# Side-chain changes in a minibinder against a DUF2726 protein

The binder covered an edge strand and the neighbouring helices of a DUF2726 domain-containing protein from Enterobacteriaceae, a surface with a nonpolar patch bordered by charged residues. The 63-residue minibinder paired its first strand with that edge and laid a helix alongside. All structures and outcomes were computed rather than measured, with each effect taken from a comparison of modelled interfaces.

Target sequence: MLMQLHAAGIRTGDAERILSSGEYWQRQKTLLTEREVSFMKGLFRIVDMKRWYLCPQVRGADIVQLNGNIRPRSRQWWQLFRMVSQWHVDVVIVELRSFSIVAAVELDDASHLRPERRRRDILLEEVLRQAGIPLLRSHDARKLQQMTGEWLNTTGADQQSPEHRS

Starting binder: MVIVHLPAGMSRARVRRIARRFSRLLRRFDGLPPLDDDRGYRIEWLRPDPDEPPRPVIILPDQ

Computed backbone of the complex, before any changes:
Amino acid sequence: MLMQLHAAGIRTGDAERILSSGEYWQRQKTLLTEREVSFMKGLFRIVDMKRWYLCPQVRGADIVQLNGNIRPRSRQWWQLFRMVSQWHVDVVIVELRSFSIVAAVELDDASHLRPERRRRDILLEEVLRQAGIPLLRSHDARKLQQMTGEWLNTTGADQQSPEHRS
Amino acid sequence: MVIVHLPAGMSRARVRRIARRFSRLLRRFDGLPPLDDDRGYRIEWLRPDPDEPPRPVIILPDQ
């Protein structure tokens, strides 16, 4: 590894030397926690996956962007960008044909009672409000899965109907 | 309880229709008869900025 970096003319620091000194990385057993896997599997059974793509653990910075009301790379811009970069949304729903962001889904648990998590939840709700992204939240996994399926059926019907007058 | 935050600009009639449909679904899931009026849900119209359209929030209680 270090020889390949040197042959490419790439400078090396302490991290590259540490990585070269042994074998430190191992695979996670599963992509998500057991609870998150169970939640996703319930969504797979309900959601029409020929139309909707279900993305678990999506970074906030990947679904929203700052607009022209703030100067790029200003101190304020960076503070807002860092805020959303620290968050992962439990599930983001994408329309498969266009890859448009359709909705966010958040399964609440007891950790949402902690003040720092409470702060994150309030801020995320405001960010998604500004971005125009619908948010479905519940502590009840089965109800949330059912509602997500029904929301997508409703959105699908509206997309097929809204532009035509028959 | 399920909470659904919808984008601004949806008509009040459409939001109410969606909320009724969600209420009937969740009550069926719980084995309860449907409510034929607005009692199975609550809609809050959040207006954090008076110069912007209100944002609807559908609240579907546990019952």

Each mutant was built on and compared with the current lead, initially the starting design. Positions 1 to 63 refer to the binder, and all higher numbers to the target.

## 1. Positions 4 and 60

The changes were V to L at position 4, which packed on target L136 from the first strand, and L to P at position 60, which touched M147 from the third. The pair was predicted to impair binding and was dropped. No reliable pose emerged. Proline lacks a backbone NH and may have disrupted its strand, although the larger L4 could also have contributed.

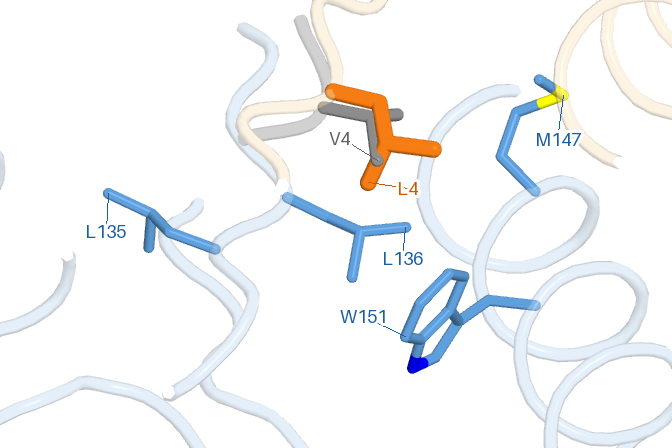
V to L at position 4 near target L135, L136, M147 and W151, with the old side chain gray, the new one orange and target residues blue. The close-ups each come from a single predicted structure, whose polar contacts are dashed; the text goes by what most predictions agree on, which may be fewer bonds.

## 2. Positions 14 and 22

This mutant combined R to Q at position 14 with F to Y at position 22, both in the helix. R14 had formed a salt bridge with target D158, and F22 had rested on M147, E150 and W151. Predicted binding was impaired, so the lead stood. The binder's placement became uncertain, perhaps through losing the charge pair or bringing a hydroxyl into a largely nonpolar site.

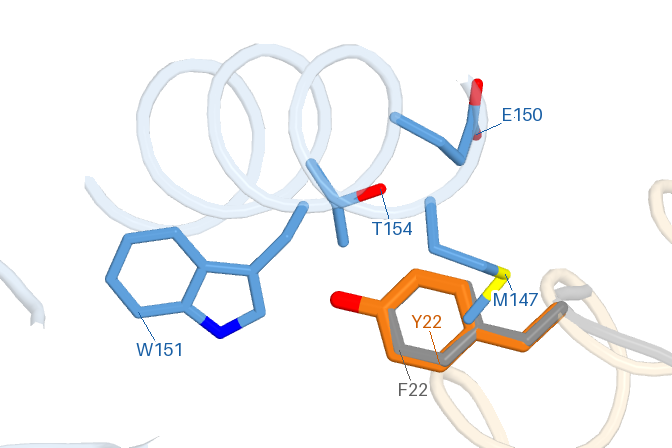
F to Y at position 22 beside target M147, E150, W151 and T154.

## 3. Positions 2 and 6

The first strand received V to L at position 2 and L to F at position 6. V2 had contacted target S138 and M147, and L6 had contacted W151. These changes were predicted to impair binding and were discarded. The model gave no dependable arrangement. Both side chains grew while staying hydrophobic, so crowding was a possible cause.

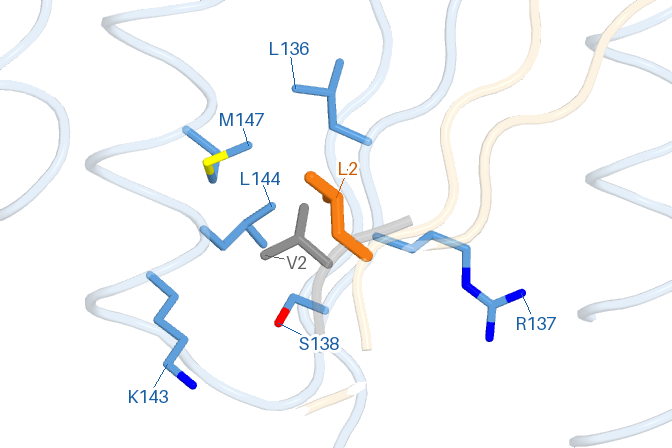
V to L at position 2 among target L136, R137, S138, K143, L144 and M147.

## 4. Position 52

The change was E to D at position 52, a loop residue salt-bridged to target R129. Predicted binding stayed about the same, and the lead was retained. The shorter D52 made no stable target contact, while binder R21 gained a hydrogen bond to T154. The loop's salt bridge was probably dispensable, or its loss was offset.

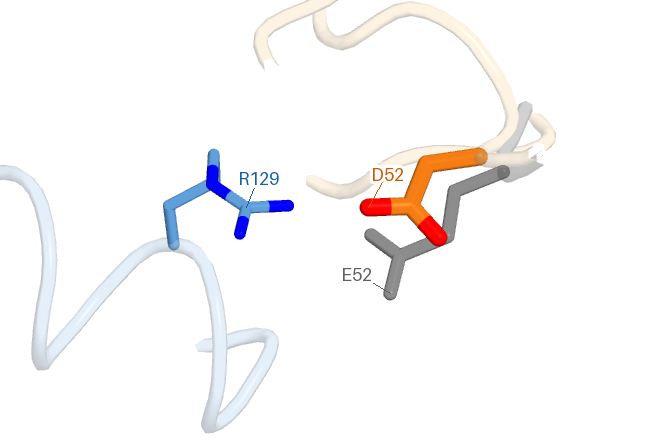
E to D at position 52 near target R129.

## 5. Position 6

L to K at position 6 replaced the strand leucine lying against target W151. It was predicted to impair binding and was not kept. Although no pose could be trusted, the result suggested that a charged, flexible chain substituted poorly for leucine against the tryptophan ring.

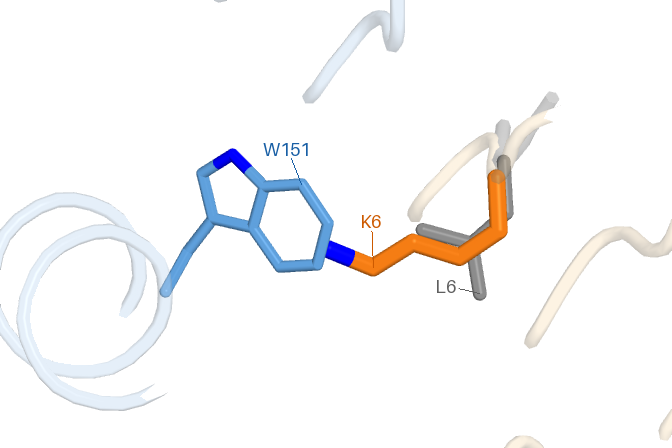
L to K at position 6 beside target W151, with the mutant laid onto the earlier design's pose.

## 6. Position 62

D to N at position 62 neutralized a loop residue that formed a salt bridge with target K143 but also lay near the like-charged D140. The model predicted impaired binding, and D62 stayed. The complex was not confidently placed. Since asparagine is similar in size, attraction to K143 probably mattered more than repulsion from D140.

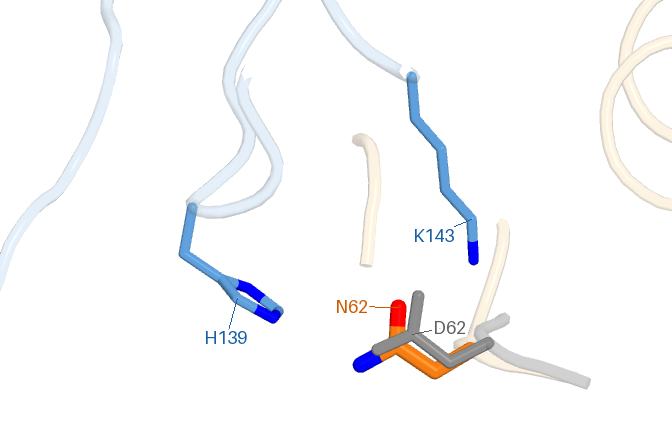
D to N at position 62 near target H139 and K143.

## 7. Positions 18 and 26

The helix was trimmed by I to A at position 18 and L to A at position 26. I18 had packed on target T154, and L26 on K143 and M147. Together they were predicted to impair binding, leaving the lead in place. No clear binding mode remained, plausibly because the helix had lost nonpolar surface at either or both sites.

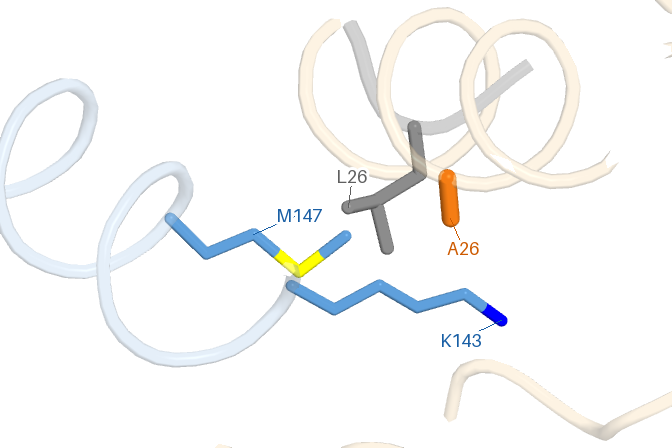
L to A at position 26 opposite target K143 and M147.

## 8. Positions 1 and 3

This mutant carried M to S at position 1 and I to G at position 3. Both residues had hydrogen-bonded through the backbone, M1 to target S138 and I3 to R137. It was set aside because it was predicted to impair binding. Its pose was uncertain. Glycine's flexibility may have loosened the strand pairing, though the serine was not tested separately.

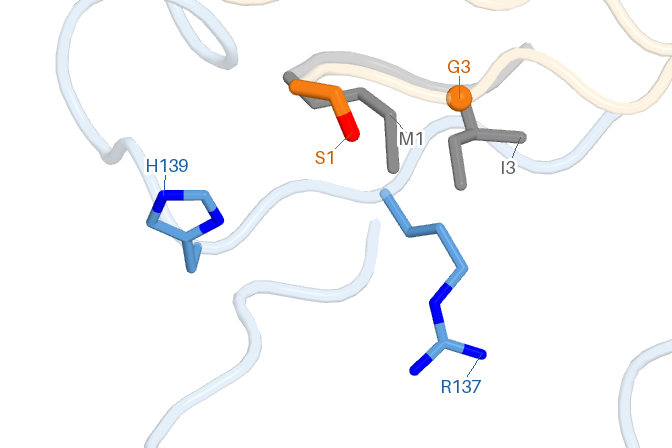
I to G at position 3 and M to S at position 1 near target R137 and H139.

## 9. Positions 25 and 55

The changes were L to S at position 25 and R to Q at position 55. In the helix, L25 had packed on target Q146, M147 and E150. In the third strand, R55 had hydrogen-bonded to the E125 backbone and pressed against the like-charged R129.

This mutant was predicted to improve binding greatly and became the current lead. S25 hydrogen-bonded to Q146 and E150, Q55 still touched R129, and binder P7 lost contact with G132. A smaller residue at the helix's polar margin, relief of charge repulsion, or both could have explained the gain.

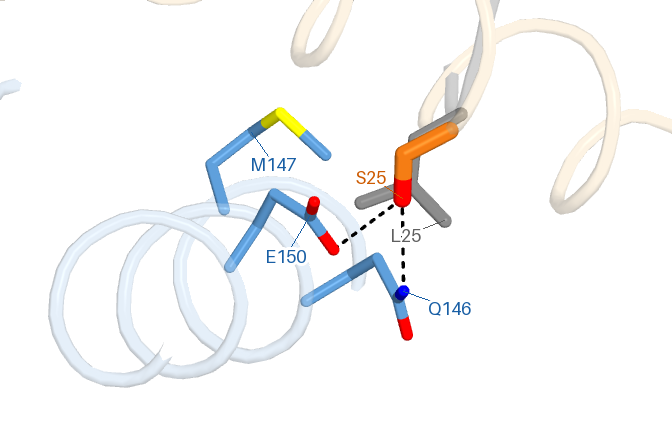
L to S at position 25 beside target Q146, M147 and E150.

## 10. Positions 21 and 26

R to Y at position 21 was paired with L to P at position 26. R21 had formed a salt bridge with target E150, while L26 leaned on K143 and M147. The pair was predicted to impair binding severely and was rejected. No credible pose was found. Proline probably distorted the helix, and tyrosine could not supply the charge that E150 had attracted.

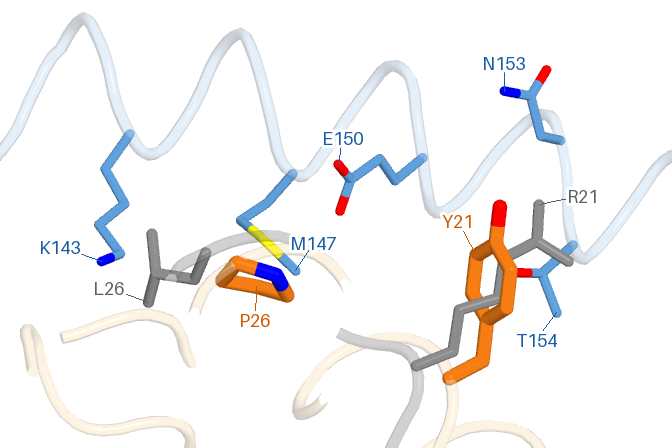
R to Y at position 21 and L to P at position 26 facing target K143, M147, E150, N153 and T154.

## 11. Positions 3 and 60

This mutant had I to A at position 3, whose backbone paired with target R137, and L to A at position 60, which packed on M147. Predicted binding was strongly impaired, and neither change was kept. A3 preserved the backbone pairing, but A60 only grazed M147 and binder D62 lost its salt bridge to K143. These losses pointed toward position 60, although alanine's weaker strand preference at position 3 might also have counted.

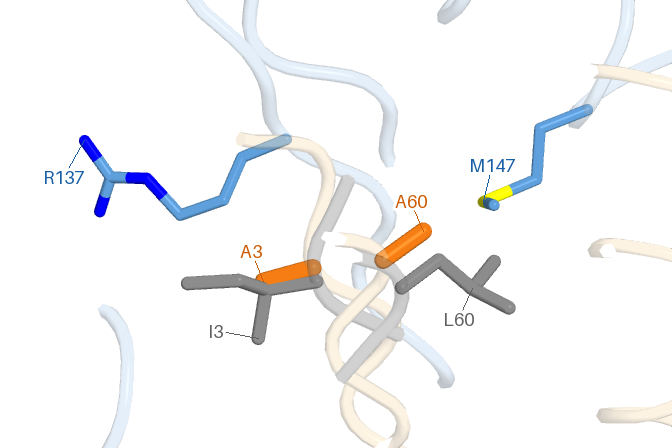
I to A at position 3 and L to A at position 60 near target R137 and M147.

## 12. Position 3

I to T at position 3 put a polar residue at the site of backbone pairing with target R137. It was predicted to leave binding essentially unchanged, so I3 remained. T3 kept the same hydrogen bonding. Threonine, like isoleucine, is β-branched and suits strands, suggesting that shape mattered more here than hydrophobicity.

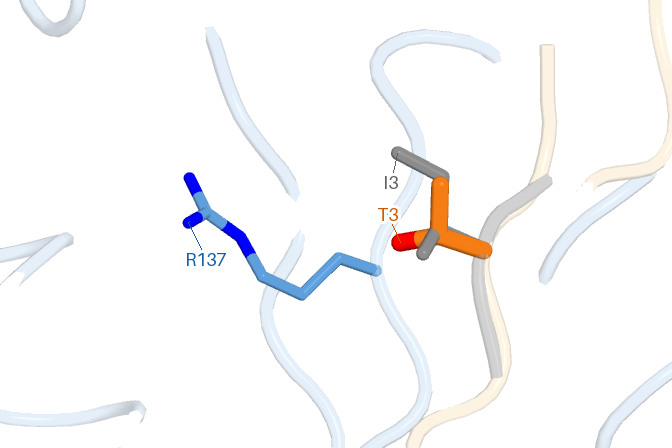
I to T at position 3 alongside target R137.

## 13. Position 22

F to M at position 22 replaced the helix's aromatic ring against target M147, E150 and W151. This change was predicted to improve binding and was carried forward. M22 touched the same residues, and binder R17 gained a salt bridge to D158. The flexible, still nonpolar methionine may have let the helix settle more comfortably.

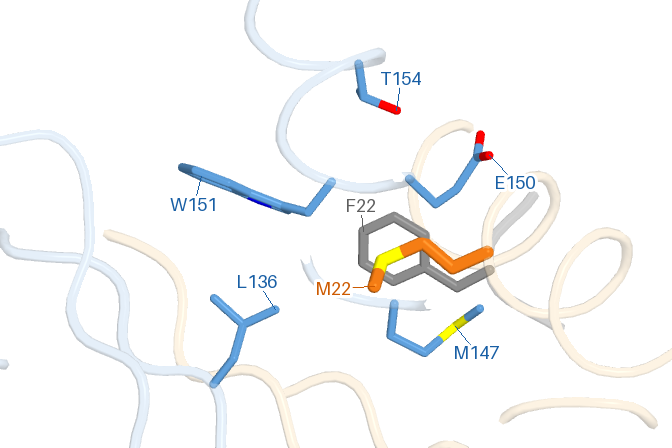
F to M at position 22 among target L136, M147, E150, W151 and T154.

## 14. Positions 26 and 55

The changes were L to D at position 26, which packed on target K143 and M147, and Q to K at position 55, which touched R129. They were predicted to impair binding sharply, and the lead stood. D26 still touched M147 and formed a salt bridge with K143, while binder D62 lost its own. K55 stayed against R129. A carboxylate beside methionine and a renewed positive charge beside arginine were both plausible costs.

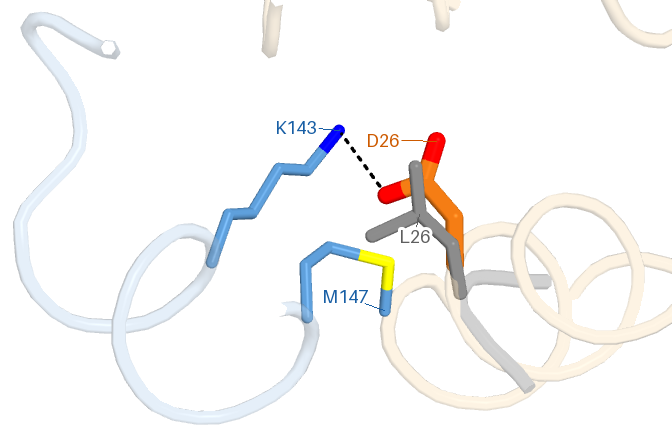
L to D at position 26 next to target K143 and M147.

## 15. Positions 5 and 25

H to Y at position 5 accompanied S to A at position 25. H5 had packed on target E125 and L135 and paired with the L135 backbone, while S25 lay against E150. The mutant was predicted to improve binding and took over as the current lead.

Y5 kept the earlier contacts, added a hydrogen bond to E125 and reached R137. A25 stayed on E150, though binder M22 no longer touched it. Tyrosine's reach and alanine's helix preference could each have helped, and a hydroxyl at position 25 appeared unnecessary.

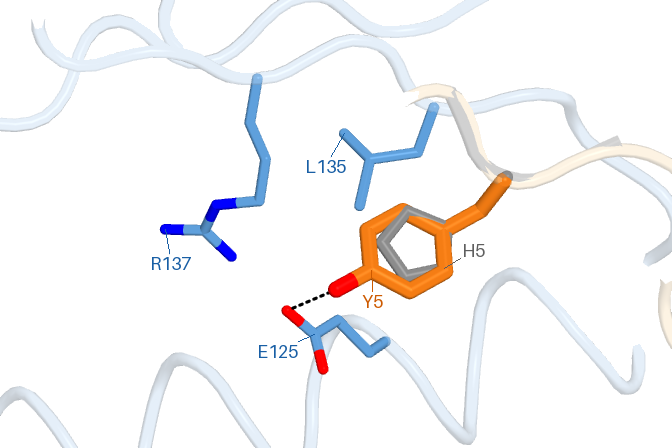
H to Y at position 5 beside target E125, L135 and R137.

## 16. Positions 21 and 25

The helix received R to T at position 21 and A to F at position 25. R21 had formed a salt bridge with target E150 and packed on T154, and A25 had touched E150. This combination was predicted to impair binding substantially and was discarded. T21 scarcely reached either partner. F25 contacted Q146, M147 and E150, but binder L60 lost M147. The missing charge pair, added bulk, or both probably outweighed the wider packing.

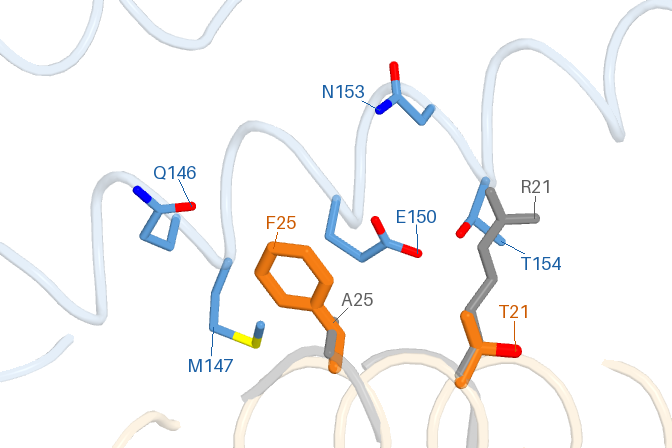
A to F at position 25 and R to T at position 21 opposite target Q146, M147, E150, N153 and T154.

## 17. Positions 22 and 55

This mutant joined M to F at position 22, which rested on target M147 and W151, with Q to Y at position 55, which touched R129. Predicted binding was heavily impaired, and the lead was retained. F22 regained contact with E150 and Y55 packed on R129, but binder R17 lost D158 and L60 lost M147. This agreed with the earlier preference for methionine, although tyrosine's share remained unknown.

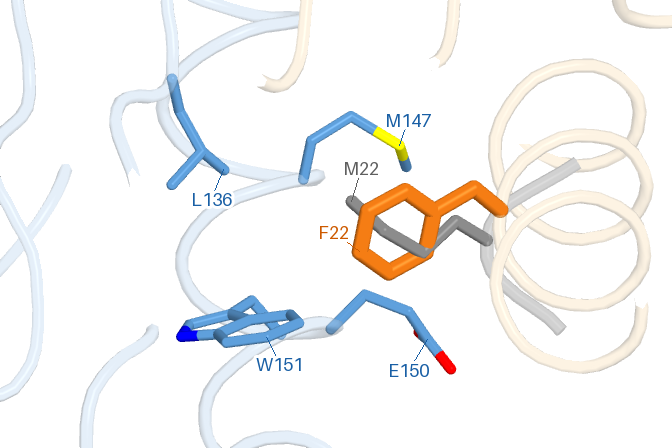
M to F at position 22 near target L136, M147, E150 and W151.

## The resulting design

Mutant 15 was the best overall, carrying Y5, M22, A25 and Q55. It had a confidently modelled interface and was predicted to bind far better than the starting design.

Final binder: MVIVYLPAGMSRARVRRIARRMSRALRRFDGLPPLDDDRGYRIEWLRPDPDEPPQPVIILPDQ

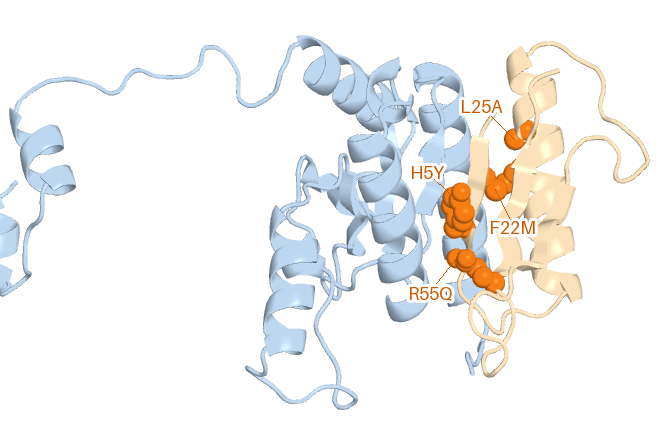
The whole final complex, with the target pale blue, the binder pale orange and side chains that differ from the start as orange spheres.

## What the predictions favored

The predictions favored a binder strand paired with target L135 and R137, with β-branched I or T at position 3, Y5 reaching E125, and V2, V4 and L6 supplying nonpolar packing. Around target M147 and W151, they favored flexible M22 with L26 and L60, while I18 covered T154. Small A or S suited position 25, and neutral Q suited position 55 beside R129.

Complementary charges lined the rim: binder R14 and R17 with target D158, R21 with E150, and D30 and D62 with K143. The salt bridge from position 52 appeared optional.

The changes to avoid were lysine at position 6, neutralizing D62 and returning to phenylalanine at position 22. On the weaker evidence of paired changes, the predictions also disfavored proline or glycine within the helix and strands, shortened or charged residues against M147, loss of R21, bulk at position 25 and positive charge at position 55.